The target was the bacterial Cupin 2 conserved barrel domain-containing protein.

Target sequence: MKYTRVYADADGESHFEDVELELTPTDFAPPAPPLNLSPLTSASRFGFVSASPGWYGDWHPTPCRQIFFYLSGETEGEVSDGEVRRFGPGSVTLLEDTTGKGHRSRVVGDADVLLAVVQLED

Starting minibinder sequence: HMSEDERRRLIEELKILYRVVSTFIRRNPKKVAERLAELGGRLDFEELQRLLEIAKEKGVENMSEEERLELQRLAREFMKNLMITF

Backbone model:
């Protein structure tokens, strides 16, 4: 599967990165067929975020490492290198730009954005 | 010793952190108080507020290098422990 990573480089500039996450066969419950699994990652808290059309978040770093799962609506995100990407339902984003300017984002379109947030352990 | 590029980047970040953290504190005083109580002193909030006041009065570019580095550290910890943003 694929997800988007946001990170800060050594100079504090943020970037998008496309990441390929391998899912490998794992026998969880023989005699059932194997499931395809990623490595498991330790997490601390999860919650849900909603934002209305016209919401704008000016430049900010991510408070901690966190993963967003887009459930509905769309955002547009910009990183400090100038790249812009659009995220909507089914998008997965790993935010790791905890230093520097971070990123800025806005709700686009006329629907509320709803996403799940999972905060990761360091 | 910090290079001129490193100093410029630190000042740019601090302007953002000042805006983000000071706005959150002003708008969410009860939530901040509750969360700080849960943290049990793990975050030196008194020092954070002192440095935010210096930043307000002088501007981040006129703070000492030591003050800027400490403000950066405390503001990042505040965001980590008290905020969610996207």

All structures, and every gain or loss in binding, were computed predictions that no experiment checked.

The first candidate made the changes R9V/R76T in the binder and came out far behind the starting design in the prediction. In helix 1, R9 had rested against target D11 and hydrogen-bonded to its backbone, while R76 in helix 4 had lain against target T99. The candidate could not be placed reliably on the target, so its new contacts were unknown. Short, branched side chains probably lacked the reach of arginine, but the loss could not be assigned to either change. The starting sequence remained the working design.

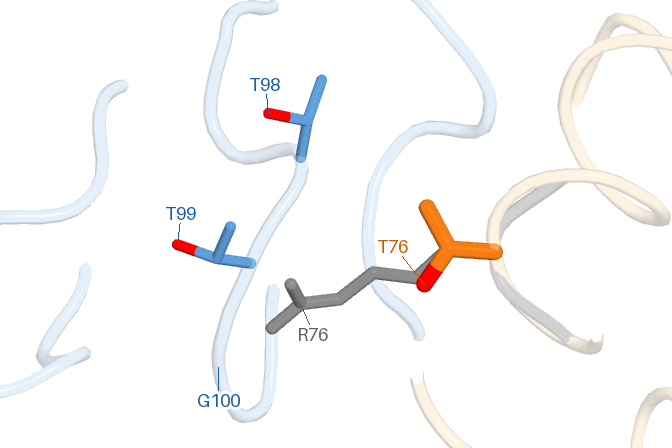
Binder change R76T, overlaid on the earlier design's pose, with the old side chain in gray, the new one in orange and target T98, T99 and G100 in blue. These views use one predicted model apiece and draw its polar contacts as dashes; the text follows the consensus of the predictions, so the two can differ.

Q72R/F86I was predicted to bind more tightly. Binder position 72, in helix 4, made no lasting contact with the target as either residue. At the binder's C-terminus, F86 had occupied a largely hydrophobic pocket formed by target V49, A51, W55, F68, T75 and L115, with its backbone hydrogen-bonded to target H60 and S105. The smaller isoleucine touched only V49, W55 and F68 of that lining, but it kept those backbone bonds and added another to target H103. A compact hydrophobic side chain may have let the chain end settle better, although Q72R could also have contributed. Both changes entered the working design.

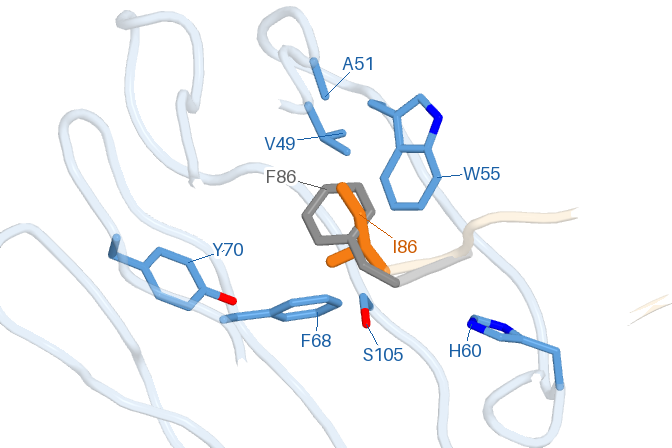
Binder change F86I among target V49, A51, W55, H60, F68, Y70 and S105.

R19M/T85L gave a large predicted loss. In binder helix 1, R19 had leaned on target D58 and hydrogen-bonded to the backbone of target W59, whereas methionine, whose side chain cannot donate such a bond, found no regular partner. In the binder's terminal loop, leucine at 85 still lay against target H60 and P63 and kept the backbone bond to target Q66, but it lost threonine's hydrogen bond to H60. Each change removed a polar interaction, so either could have been costly. Neither was kept.

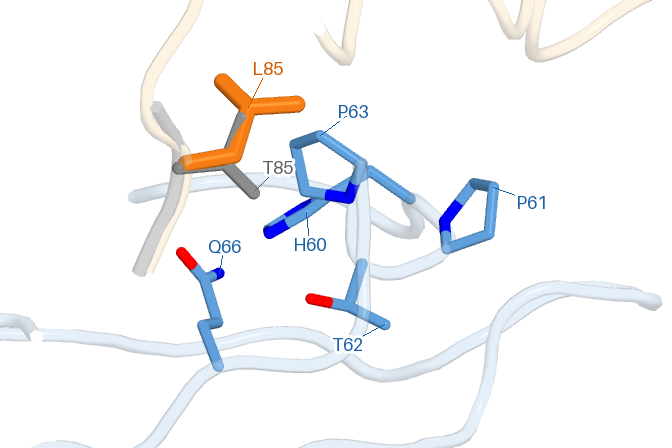
Binder change T85L beside target H60, P61, T62, P63 and Q66.

I84V, also in the terminal loop, was predicted to be neutral. Isoleucine had only grazed target V49, P63 and Q119, and valine still brushed V49 and Q119. The methyl group that distinguishes them apparently added little at such a loosely engaged position. The working design retained I84.

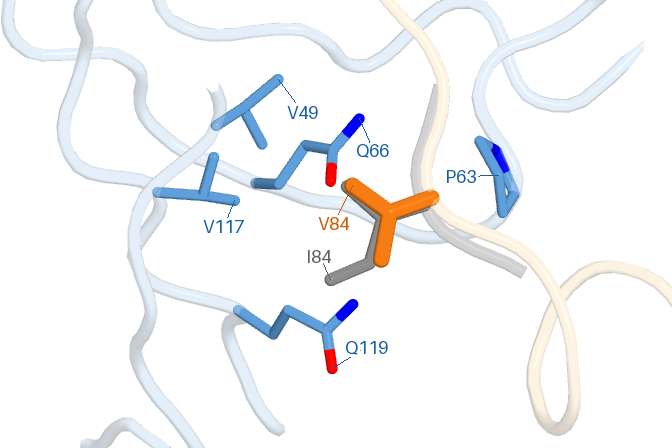
Binder change I84V near target V49, P63, Q66, V117 and Q119.

The next candidate, V20M/T85S, was predicted to destabilize the complex greatly. In binder helix 1, V20 had made glancing contact with target W59 and H60, and the longer methionine pressed on H60. Serine at 85 preserved the hydrogen bond to target H60, the backbone bond to target Q66 and the contact with target P63, but it no longer packed against H60. Elsewhere, binder I16 gained contact with target H60 and binder R76 bonded to the backbone of target T98, while binder R19 and M79 lost their packing against target D58 and P61, respectively.

This pattern suggested an unfavorable rearrangement around target H60, caused by the added bulk at 20, the missing methyl at 85, or both. Keeping a hydroxyl at 85 was not enough to protect this candidate, and it was set aside.

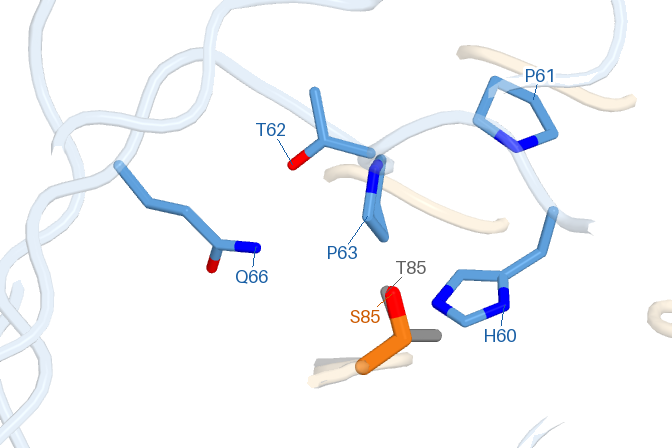
Binder change T85S with target H60, P61, T62, P63 and Q66.

E13D/M83G fell far behind the working design in the prediction. E13 in binder helix 1 had packed against target G100, and M83 in the terminal loop had lightly touched target P63 and Q119. No dependable bound arrangement emerged for the candidate. Aspartate keeps the charge of glutamate with less reach, while glycine removes a side chain and makes a loop more flexible. Either effect could plausibly have unsettled the interface, and both changes were dropped.

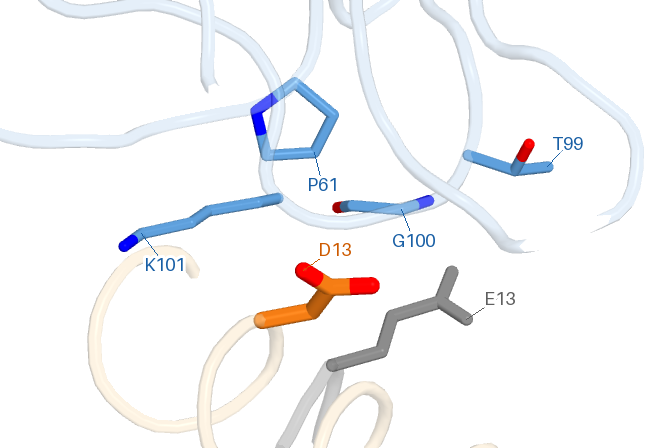
Binder change E13D near target P61, T99, G100 and K101.

L82F, at the end of binder helix 4, produced a predicted gain. Neither leucine nor phenylalanine had a persistent contact with the target, and the only difference elsewhere was that binder I86 stopped packing against target V49. The contacts therefore did not explain the gain, although it belonged to this change alone. The aromatic ring may have altered the binder's own packing next to the terminal loop. F82 joined R72 and I86 in the working design.

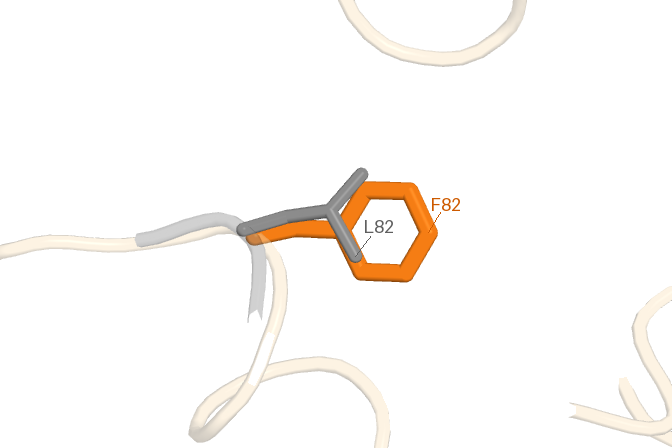
Binder change L82F, with no target residue close enough to be drawn.

L14A/R26E was predicted to be beneficial. Both positions lay in binder helix 1, and neither engaged the target steadily before or after, so direct contacts again offered no explanation. Alanine favors helix formation, and replacing arginine with glutamate makes the binder more negative, but any role for these effects was conjecture. The changes were carried forward together, their separate contributions unknown.

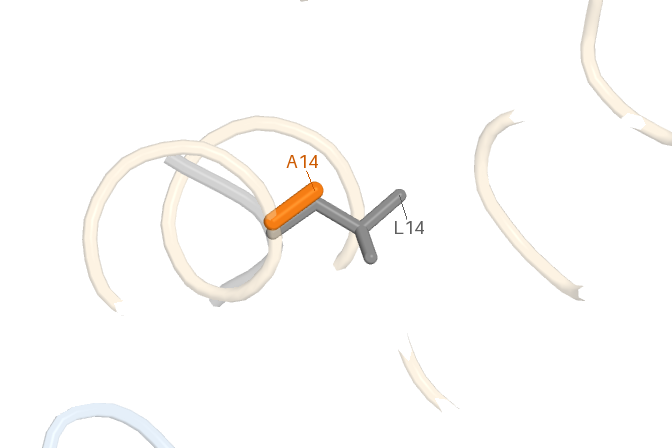
Binder change L14A, with no target residue near enough to appear.

With R9N/L17M, the binder was predicted to bind more weakly. Asparagine at 9 preserved the hydrogen bond to the backbone of target D11 but lost the packing that arginine had made against that residue. Further along helix 1, methionine at 17 lay against target P61, as leucine had. The lost packing suggested that the length of arginine mattered as well as its hydrogen bond, though a poorer fit of methionine against the proline could not be excluded. The working design kept R9 and L17.

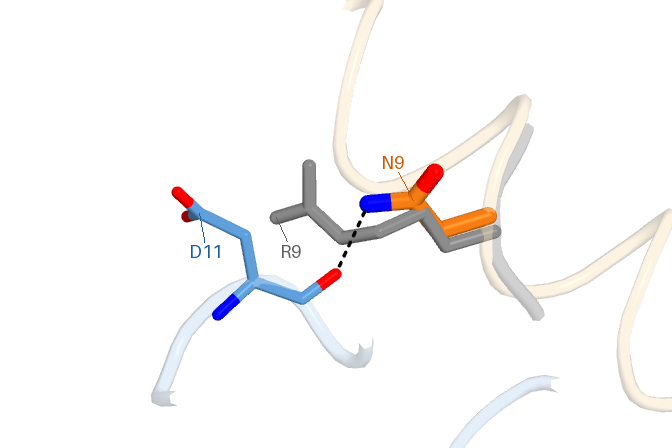
Binder change R9N next to target D11.

For E13S/I86M, the prediction was a large loss. In the working design, E13 both touched target G100 and hydrogen-bonded to its backbone. Binder I86 sat against target W55, F68 and L115, with backbone bonds to target H60 and S105. The candidate's position on the target was too uncertain to show what replaced these contacts. Serine may have been too short to reach G100, but this pair of changes could not separate that effect from the effect of methionine in the pocket. The candidate was discarded.

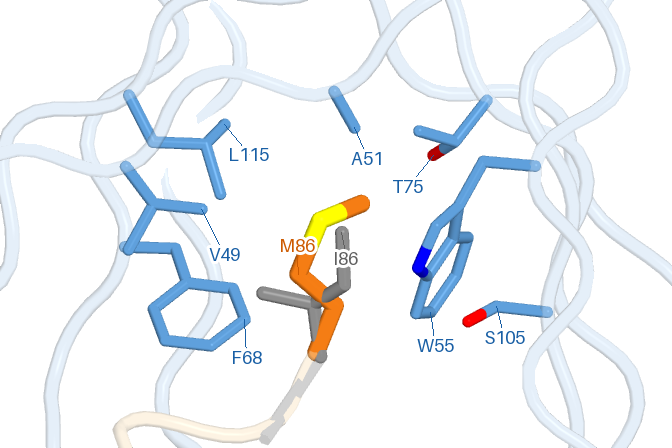
Binder change I86M among target V49, A51, W55, F68, T75, S105 and L115.

R35Y/I86N was predicted to be strongly deleterious. R35 in binder helix 2 had been close to the similarly charged target R45, and tyrosine removed that pairing without forming a stable contact of its own. Asparagine at 86 only skimmed target W55, H60 and S105, losing the packing and backbone bonds of isoleucine. The neighboring binder T85 also lost its backbone bond to target Q66. A polar amide probably suited the hydrophobic pocket poorly and loosened the chain end, masking any benefit from reduced repulsion. Neither change was adopted.

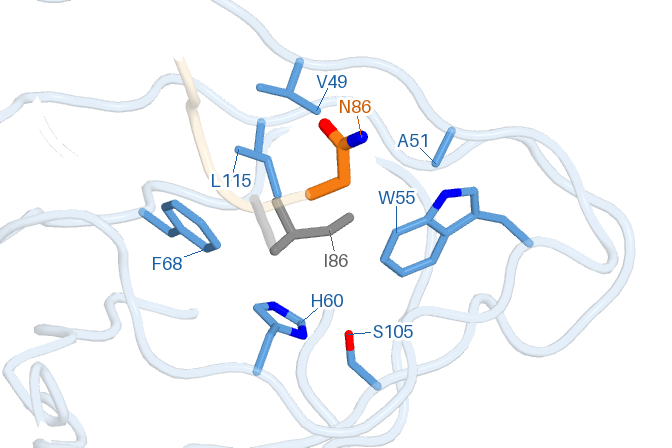
Binder change I86N with target V49, A51, W55, H60, F68, S105 and L115.

T85P on its own led to a large predicted loss. Proline still rested against target H60 and P63, but the backbone hydrogen bond to target Q66 disappeared. Proline has no backbone amide hydrogen and restricts the shape of the chain, and either property could have broken that bond. Because the leucine and serine candidates had kept the bond and also fared badly, it was probably only part of what threonine offered, though both had carried a second change. T85 stayed.

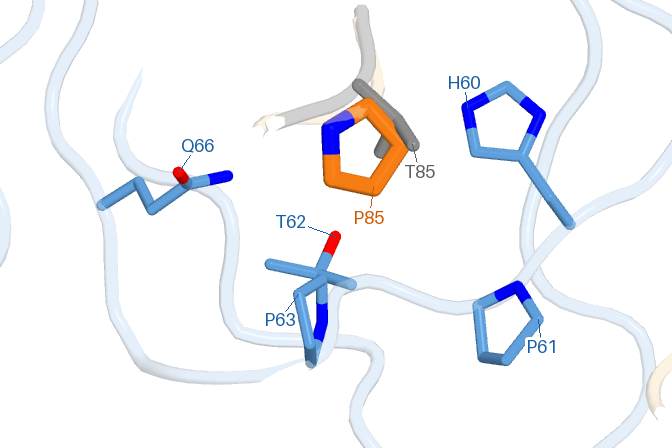
Binder change T85P beside target H60, P61, T62, P63 and Q66.

R19Q came out behind in the prediction. Arginine had extended from helix 1 to lie along target D58 and bond to the backbone of target W59, and glutamine maintained neither interaction. Glutamine can donate hydrogen bonds, so polarity alone seemed insufficient. Together with the same loss of contact by methionine, this suggested that the site favored the reach and positively charged tip of arginine, next to an acidic target residue. R19 was retained.

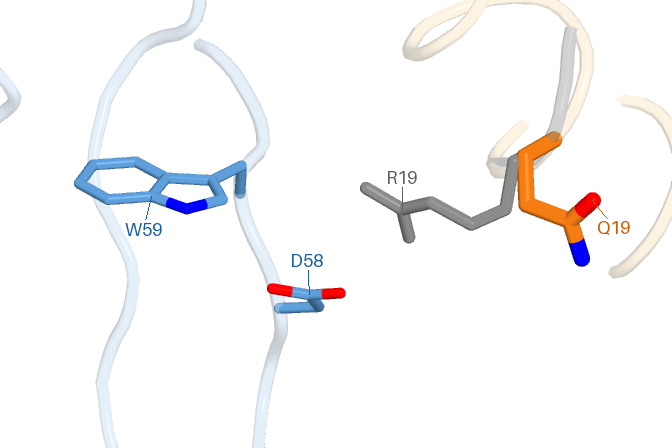
Binder change R19Q next to target D58 and W59.

K80R/I86M left predicted binding about the same. In binder helix 4, arginine at 80 preserved the salt bridge that lysine had made with target D122. Methionine at 86 kept the packing against target W55, F68 and L115 and also reached target T75. Its backbone remained bonded to target S105 and exchanged target H60 for H103, while binder R9 lost its bond to the backbone of target D11.

Both changes appeared to preserve the chemistry their sites needed, although opposing effects could have cancelled. The fit of methionine here also made E13S the likelier cause of the loss with E13S/I86M. The working design kept K80 and I86.

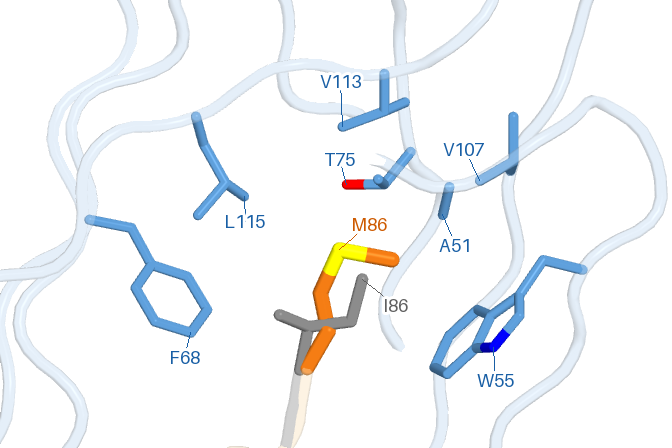
Binder change I86M among target A51, W55, F68, T75, V107, V113 and L115.

V20S was predicted to destabilize the complex. Valine in binder helix 1 had only brushed target W59 and H60, and serine made no consistent contact at all. Even light nonpolar cover over these rings apparently had value, although serine might also have affected the helix itself. The larger methionine had been part of a losing pair, so a modest hydrophobic side chain remained the best-supported choice, and V20 was kept.

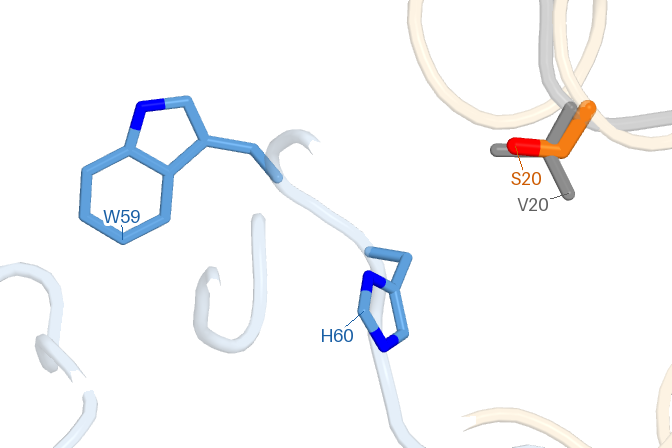
Binder change V20S near target W59 and H60.

K31A/I84V came out about level with the working design in the prediction. Position 31 in binder helix 2 had no regular target partner as lysine or alanine. At 84, isoleucine and valine both lightly touched target V49, Q66 and Q119. The result agreed with the neutral prediction for I84V alone and suggested that K31 contributed little to binding. Neither change was carried forward.

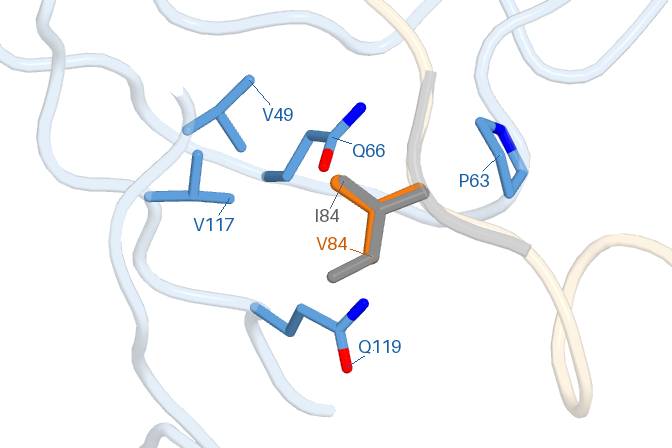
Binder change I84V with target V49, P63, Q66, V117 and Q119.

The best design overall carried L14A/R26E/Q72R/L82F/F86I. It was predicted to bind far more tightly than the starting design, and its interface was modelled with confidence.

Final sequence: HMSEDERRRLIEEAKILYRVVSTFIERNPKKVAERLAELGGRLDFEELQRLLEIAKEKGVENMSEEERLELRRLAREFMKNFMITI

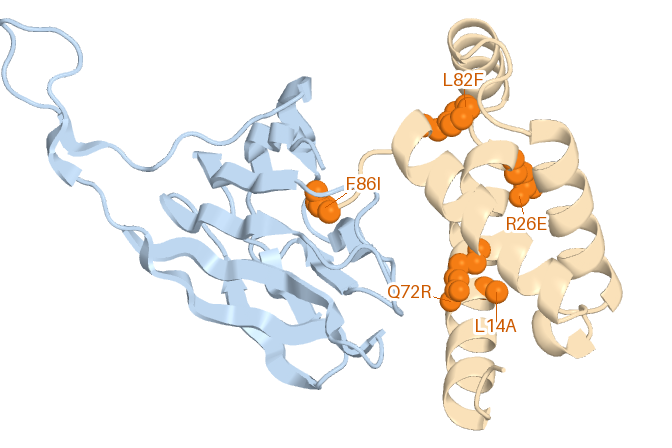
The whole final complex, with the target in pale blue, the binder in pale orange and the side chains that differ from the start as orange spheres.

The predictions favored a binder whose C-terminal residue placed a hydrophobic side chain against target W55, F68 and L115 while its backbone bonded to target S105 and a nearby histidine. Isoleucine at binder position 86 served this role, and methionine appeared acceptable. Threonine was the favored residue at 85, packed against target H60 and P63 with its backbone bonded to target Q66.

Along binder helix 1, the predictions favored long charged side chains that reached the target's backbone: R19 at target W59 and, on the weaker evidence of paired changes, R9 at target D11 and E13 at target G100. A small hydrophobic residue suited binder position 20. The final model also had binder I16 against target W59 and K101, binder L17 against target P61, binder M79 against target P61 and P63, and binder R76 against target T99. Salt bridges joined binder E12 to target K101 and binder K80 to target D122. None of these further positions was tested alone.

The changes to avoid, as predicted, were proline at binder position 85, serine at 20 and glutamine at 19, and probably also a polar residue at 86 or shorter side chains at 9 and 13. Binder positions 31, 80 and 84 tolerated the substitutions tried. Positions outside the contact surface also mattered, since F82 and the pair A14 and E26 brought predicted gains without any steady contact with the target.